# Nanobody substitutions against ribosomal protein uS17

Target, small ribosomal subunit protein uS17: MREGKRKNMSNKKVLTGIVVDAKCDKTIKVMVSRMIMHKTYKKIVKKRKNYVVHDEHNQYKCGDVVKIQEHIPISATKRWIVI

Starting nanobody, numbered sequentially along the chain: QVQLQESGGGLVMTGGSLRLSCAVSGRTSGLEILAWFRQAPGKEREFVSGMDADDGSTYSADSVKDRFTISRDKTKNTVYLQMNSLKPEDTAVYYCAALVLVIFDDSGYYKDVAYWGQGTQVTVSS

The two are predicted to dock like this:
């Protein structure tokens, strides 16, 4: 829930982060500071990861802020697309 | 809004060390990521090192991970980049960046926004 309305009920997770690597064809690495709601305490608990993300058109560069969405695996390591 | 001001750049010999500072001021609620990027003449901007603003975990580019260390002094709201074993290929303008969660309106719309400093020149001579 890093961007969008609070009432978003989609089953696909959308995250926002900053591109930290863009050297590979159709592939970028995105650093995300992801907030996750703790079930018991109803408190946001951050979980940060670096994500390997599909960039079909090679349009993003290091330092770009991007939205990434969970996707059916495109390859063994790519479960996210840039949107 | 968030303002970032880098300092500590300069001329240094190969093998030398330099510490960059980035003063973070303004409204820091929602601060998620602090990072260093660099851009050499005629080259694209590249990632150097970054830090989660809450838990302090770090990530650095492979080319610098054994030589450069990002750190933060929360009491001074300052981010550092310690650069050791400097090489001529480290010559670039170094930028401090912050990713901040911003809430815009009454409907609860929000967006992650990147803020950038003006940059500081690092020159590594042979």

All structures and binding outcomes here are computed predictions, and none has been measured in an assay.

1. The predicted interaction between the target and the E32N+A114W variant suffers. The substitutions remove a negative charge from CDR1 and put a bulky aromatic ring into CDR3. Neither this variant nor the starting design is placed reliably on the target, so contacts cannot explain the decline. The starting design remains the incumbent.

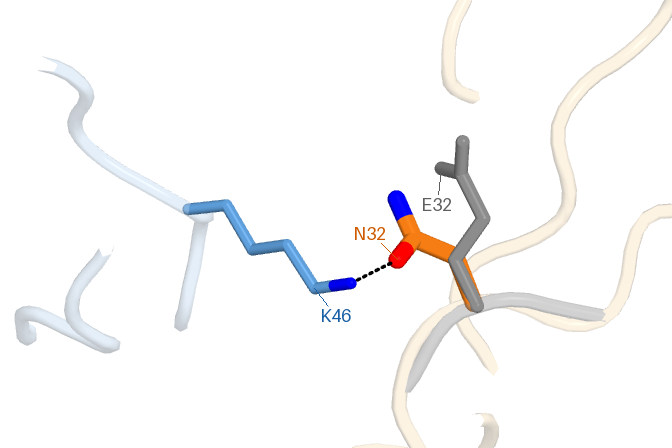
Binder substitution E32N with target K46, the old binder laid onto the new pose; in close-ups the old side chain is gray, the new one orange and target residues blue. Dashes in these pictures mark polar contacts in a single prediction; only those that persist from model to model count as bonds in the text.

2. Swapping in E32L+Y109R is expected to leave the nanobody about an equally good binder. CDR1 trades an acid for a hydrophobic side chain, and CDR3 trades an aromatic ring for a positive charge. The binding mode remains uncertain, and the pair is not kept.

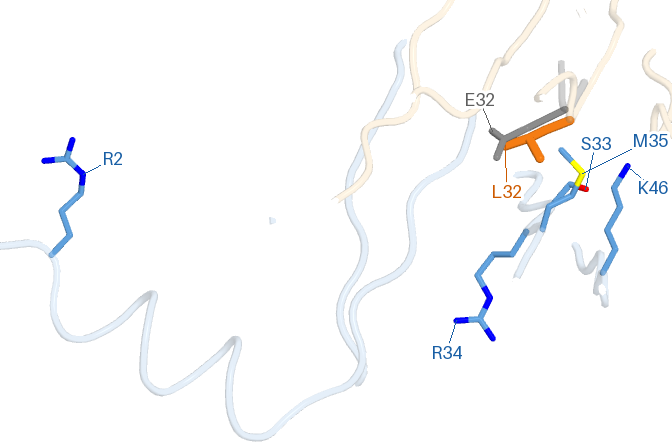
Binder substitution E32L with target R2, S33, R34, M35 and K46.

3. The binder receives I33F+D52N, and the predicted outcome for binding is a decline. A hydrophobic CDR1 side chain grows into a ring, while a CDR2 acid becomes a neutral amide. With no dependable pose, the loss cannot be traced to either substitution.

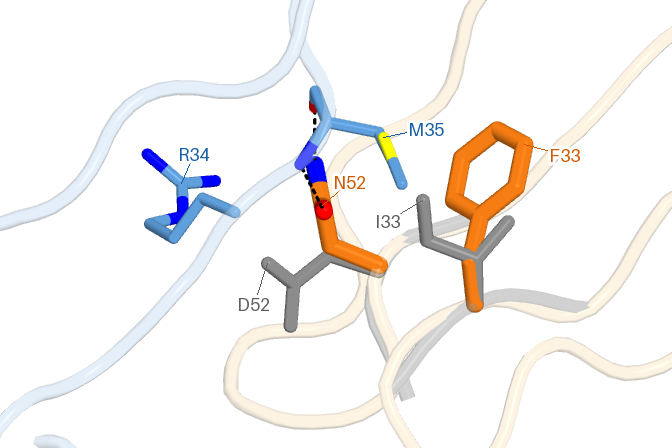
Binder substitutions I33F+D52N with target R34 and M35, the old binder laid onto the new pose.

4. Under G50L+K111S, the modelled affinity moves downward. Leucine adds bulk where CDR2 had no side chain, and serine removes a long, positively charged one from CDR3. The model still finds no convincing placement, and the incumbent stands.

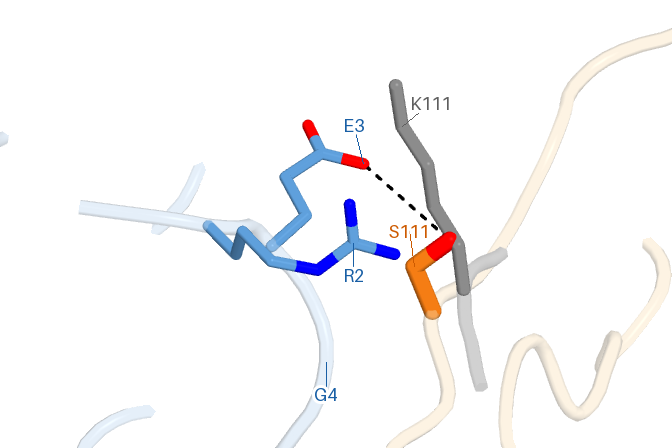
Binder substitution K111S with target R2, E3 and G4.

5. The predicted binding verdict on I33S+G50A is that it worsens. Serine strips hydrophobic surface from CDR1, and alanine adds just a methyl group to CDR2. Both larger and smaller replacements of binder I33 have now appeared in losing pairs, though no trustworthy contacts show why.

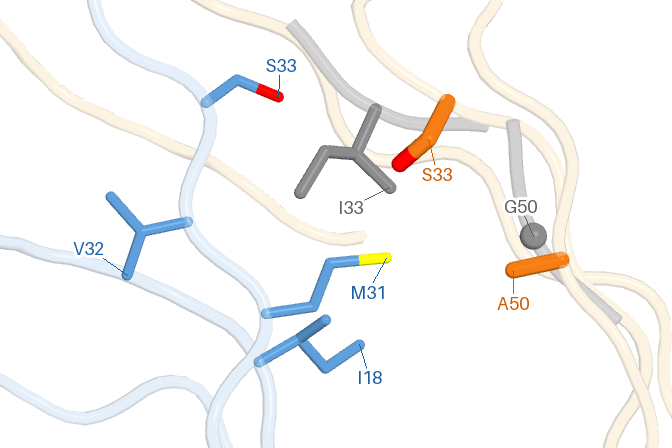
Binder substitutions I33S+G50A with target I18, M31, V32 and S33.

6. When L99D+G108A is introduced into the incumbent, predicted binding is weakened. Both lie in CDR3, where one replaces a hydrophobic side chain with a charge and the other restricts backbone freedom. The pose is again unresolved, leaving the cause open.

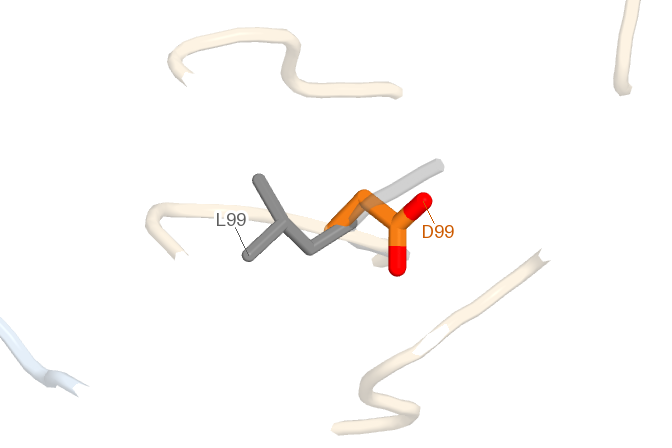
Binder substitution L99D, with the old binder laid onto the new pose and no target residue close enough to draw.

7. The predicted interaction between the target and the L101E+D112P variant benefits. A credible pose emerges, with binder P112 resting against T16 on a target strand, while binder E101 has no consistent partner. Proline may steady CDR3 and offer a nonpolar surface to the threonine, but the two substitutions cannot be credited separately. This variant becomes the incumbent.

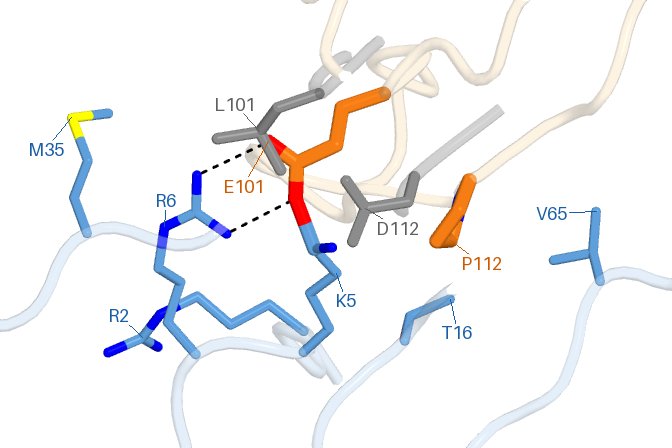
Binder substitutions L101E+D112P with target R2, K5, R6, T16, M35 and V65.

8. Swapping in L99I+P112A is expected to leave the nanobody a weaker binder. In the incumbent, CDR3 residue L99 lies against target G17 and V65, and P112 against target T16. The variant loses its reliable pose. Isoleucine branches closer to the backbone and alanine lacks proline's ring, so either could disturb the fit to these strands.

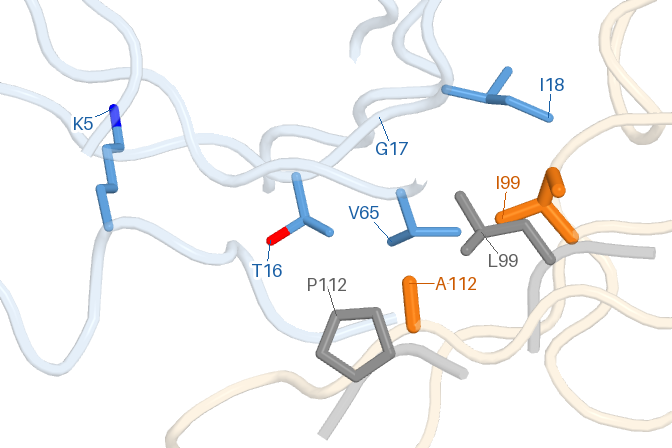
Binder substitutions L99I+P112A with target K5, T16, G17, I18 and V65.

9. The binder receives L99I+Y109F, and the predicted outcome is a decline. Binder Y109 contacts target E3 in the incumbent, and phenylalanine removes its hydroxyl. The pose becomes uncertain even with P112 retained. This raises suspicion that target G17 and V65 suit leucine's shape better than isoleucine's, although L99I is not tested alone.

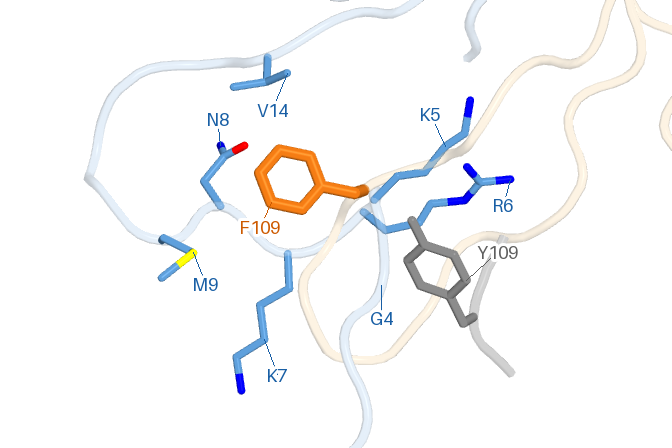
Binder substitution Y109F with target G4, K5, R6, K7, N8, M9 and V14, the variant laid onto the earlier design's pose.

10. Under E32N+D54E, the modelled affinity hardly moves. In CDR1, E32 sat against target S33, whereas N32 only grazes target S33 and R34. In CDR2, D54 had no lasting contact, and the longer E54 just brushes target I44. Framework E44 gains a salt bridge with target K61, but these polar exchanges bring no net advantage and are not kept.

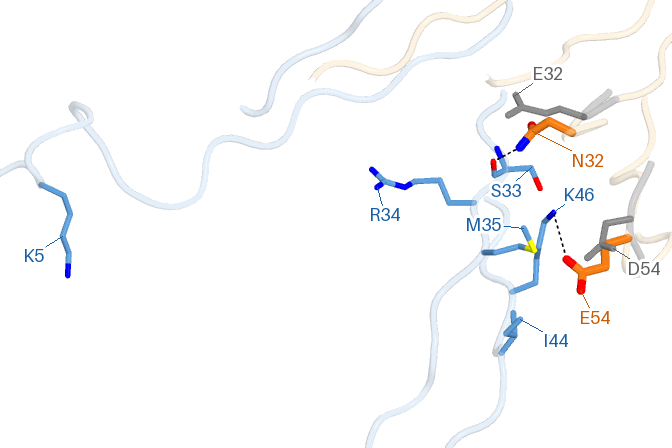
Binder substitutions E32N+D54E with target K5, S33, R34, M35, I44 and K46.

11. The predicted binding verdict on M51L+E101H is steady. CDR2 position 51 only skims target M31 as either methionine or leucine, and CDR3 position 101 finds no regular partner as either glutamate or histidine. The pose shifts, bringing binder E44 against target K61 and taking binder I33 off target I18. The substituted positions seem to contribute little direct contact here, and the incumbent stays.

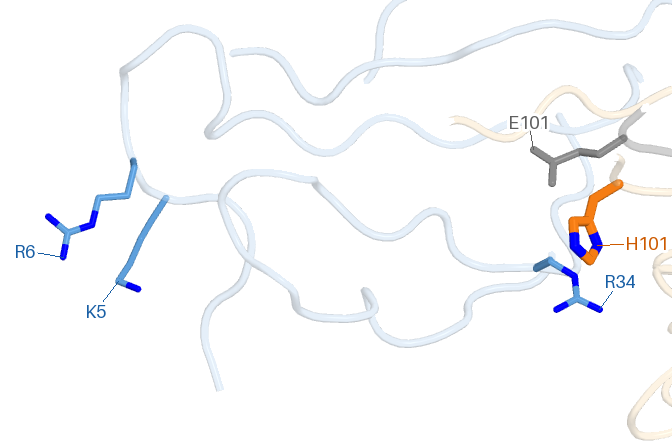
Binder substitution E101H with target K5, R6 and R34.

12. When G50R+Y109L is introduced into the incumbent, predicted binding is greatly weakened. Binder G50 had been in slight contact with target M31, and binder Y109 had leaned on target E3. The variant has no dependable placement. Arginine may crowd the space beside the methionine, though the lost tyrosine ring could also contribute.

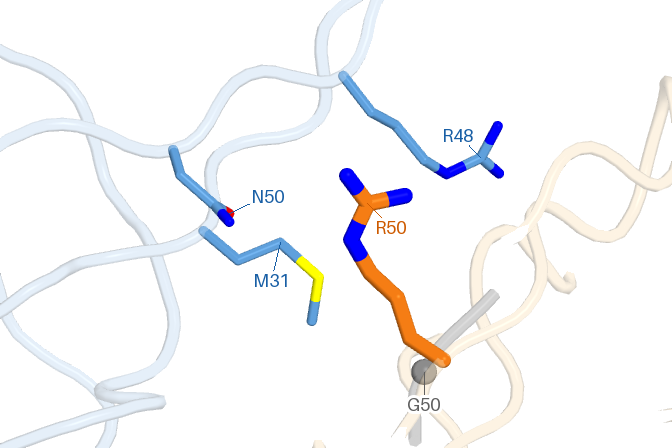
Binder substitution G50R with target M31, R48 and N50.

13. The predicted interaction between the target and the Y59W+D106N variant suffers. CDR2 residue Y59 had fitted against target V20 and N50, while CDR3 residue D106 had no persistent contact. The pose is no longer reliable. Tryptophan may be too broad for this partly polar strand surface, but an effect of removing the aspartate's charge cannot be excluded.

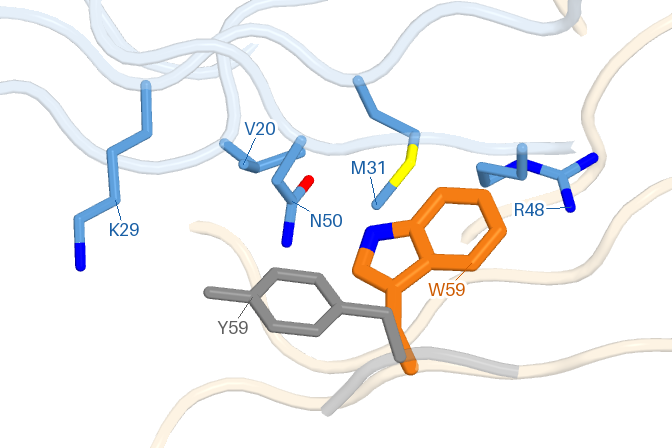
Binder substitution Y59W with target V20, K29, M31, R48 and N50.

14. Swapping in G50W+L99I is expected to leave the nanobody a weaker binder. It places a large ring at the binder position next to target M31 and reshapes the side chain that meets target G17 and V65. No clear pose survives. Both positions have featured only in losing variants, so either substitution could be responsible.

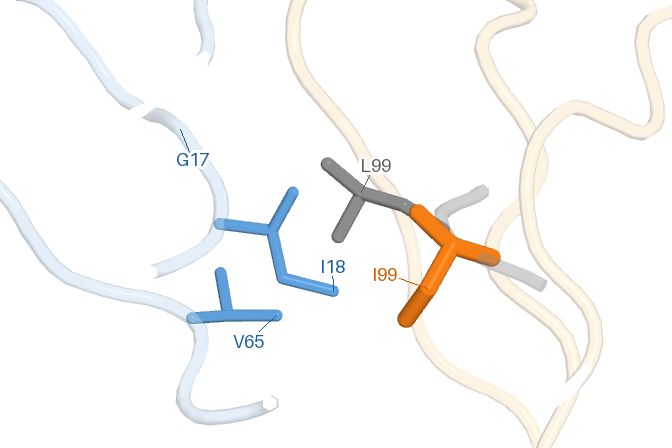
Binder substitution L99I with target G17, I18 and V65.

15. The binder receives G50R+E101G, and the predicted outcome is a decline. The pose again becomes uncertain. Binder E101 had no stable contact to lose, although glycine could loosen CDR3. Alanine, leucine, tryptophan and arginine at binder position 50 have all accompanied losses, suggesting little room beside target M31 or a backbone that needs glycine.

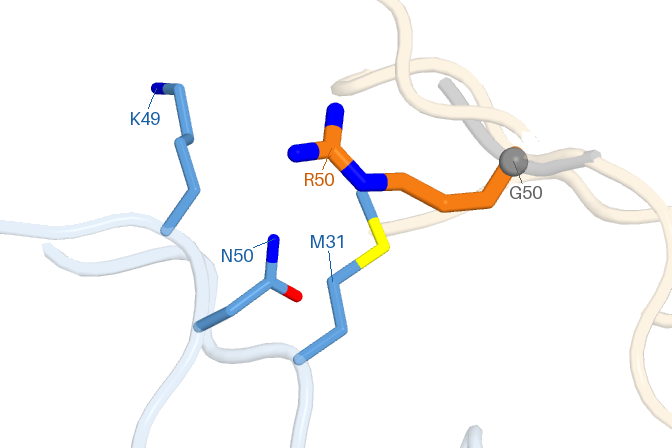
Binder substitution G50R with target M31, K49 and N50, the variant laid onto the earlier design's pose.

16. Under G30R+Y109R, the modelled affinity moves upward. CDR1 position 30 has no sustained target contact before or after, and CDR3 position 109 gives up its contact with target E3 without gaining another. The contacts do not explain the improvement, and Y109R was also part of the neutral pair in variant 2. Both arginines are carried forward in the new incumbent.

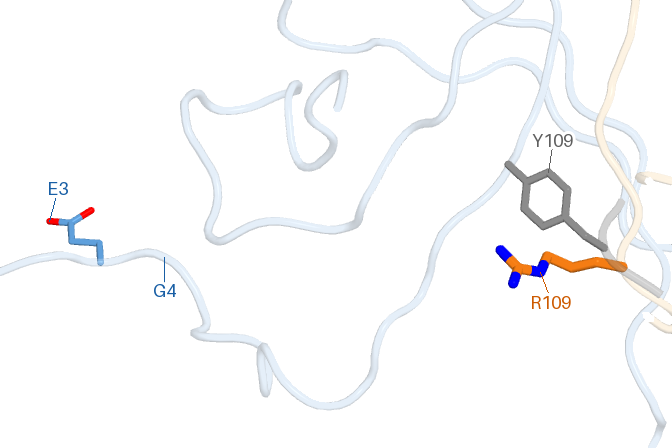
Binder substitution Y109R with target E3 and G4.

17. The predicted binding verdict on E32L+D54F is a large improvement. Binder L32 retains the backbone hydrogen bond that E32 made to target S33 and now nestles against target S33, M35 and I36. Binder position 54 leaves target K46, and its new ring lies against target R34 and M35. Nearby, binder D52 gains a hydrogen bond to the target R34 backbone, binder D55 meets R34 and binder Y59 meets target K49, while binder P112 loses a contact with target V65. Nonpolar side chains plausibly cover this helical patch better than the acids did. Neither substitution is isolated, and E32L brought no gain in variant 2, so its value may depend on its surroundings. The pair is kept.

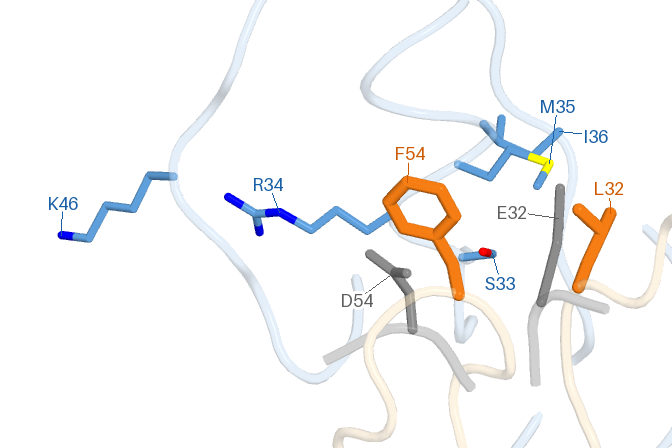
Binder substitutions E32L+D54F with target S33, R34, M35, I36 and K46.

The best design is variant 17, which carries G30R+E32L+D54F+L101E+Y109R+D112P. It is predicted to bind far better than the starting design, with a confidently modelled interface.

Its sequence: QVQLQESGGGLVMTGGSLRLSCAVSGRTSRLLILAWFRQAPGKEREFVSGMDAFDGSTYSADSVKDRFTISRDKTKNTVYLQMNSLKPEDTAVYYCAALVEVIFDDSGRYKPVAYWGQGTQVTVSS

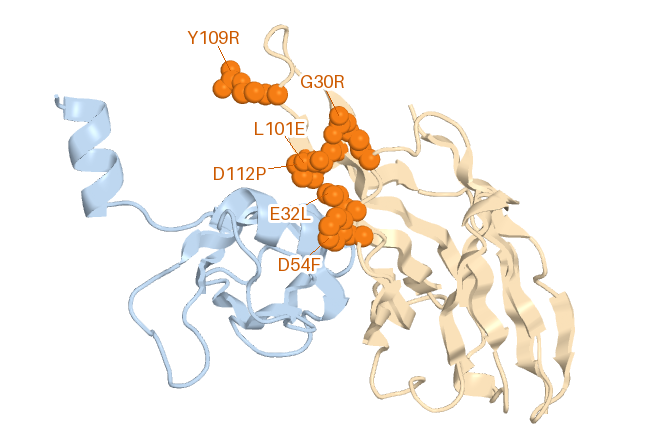
The whole final complex, with the target pale blue, the binder pale orange and side chains that differ from the start shown as orange spheres.

For this target, the predictions favor hydrophobic cover over the stretch from S33 to I36, supplied by binder L32 and F54, even though the target is rich in basic residues. The target's strands also take nonpolar partners. Binder I33 meets target I18, M31 and V32, binder L99 meets G17 and V65, and binder P112 meets T16. Framework aromatics extend this surface, with F37 on target I18, C62 and G63, F47 on V20, and W116 on G63.

The predictions favor acids where they can reach a lysine: binder E44 pairs with target K61, D55 with K47, and E101 with K39. Hydrogen bonds run from binder D52 to target S33 and the R34 backbone, from binder S57 to K47, and from binder R45 to the C62 backbone. Binder Y59 combines both roles, lying against target V20, K49 and N50 and hydrogen bonding to N50.

On the evidence of paired substitutions only, the predictions argue against adding a side chain at binder G50, replacing L99 even with isoleucine, resizing I33, enlarging Y59, or giving up D52 or P112.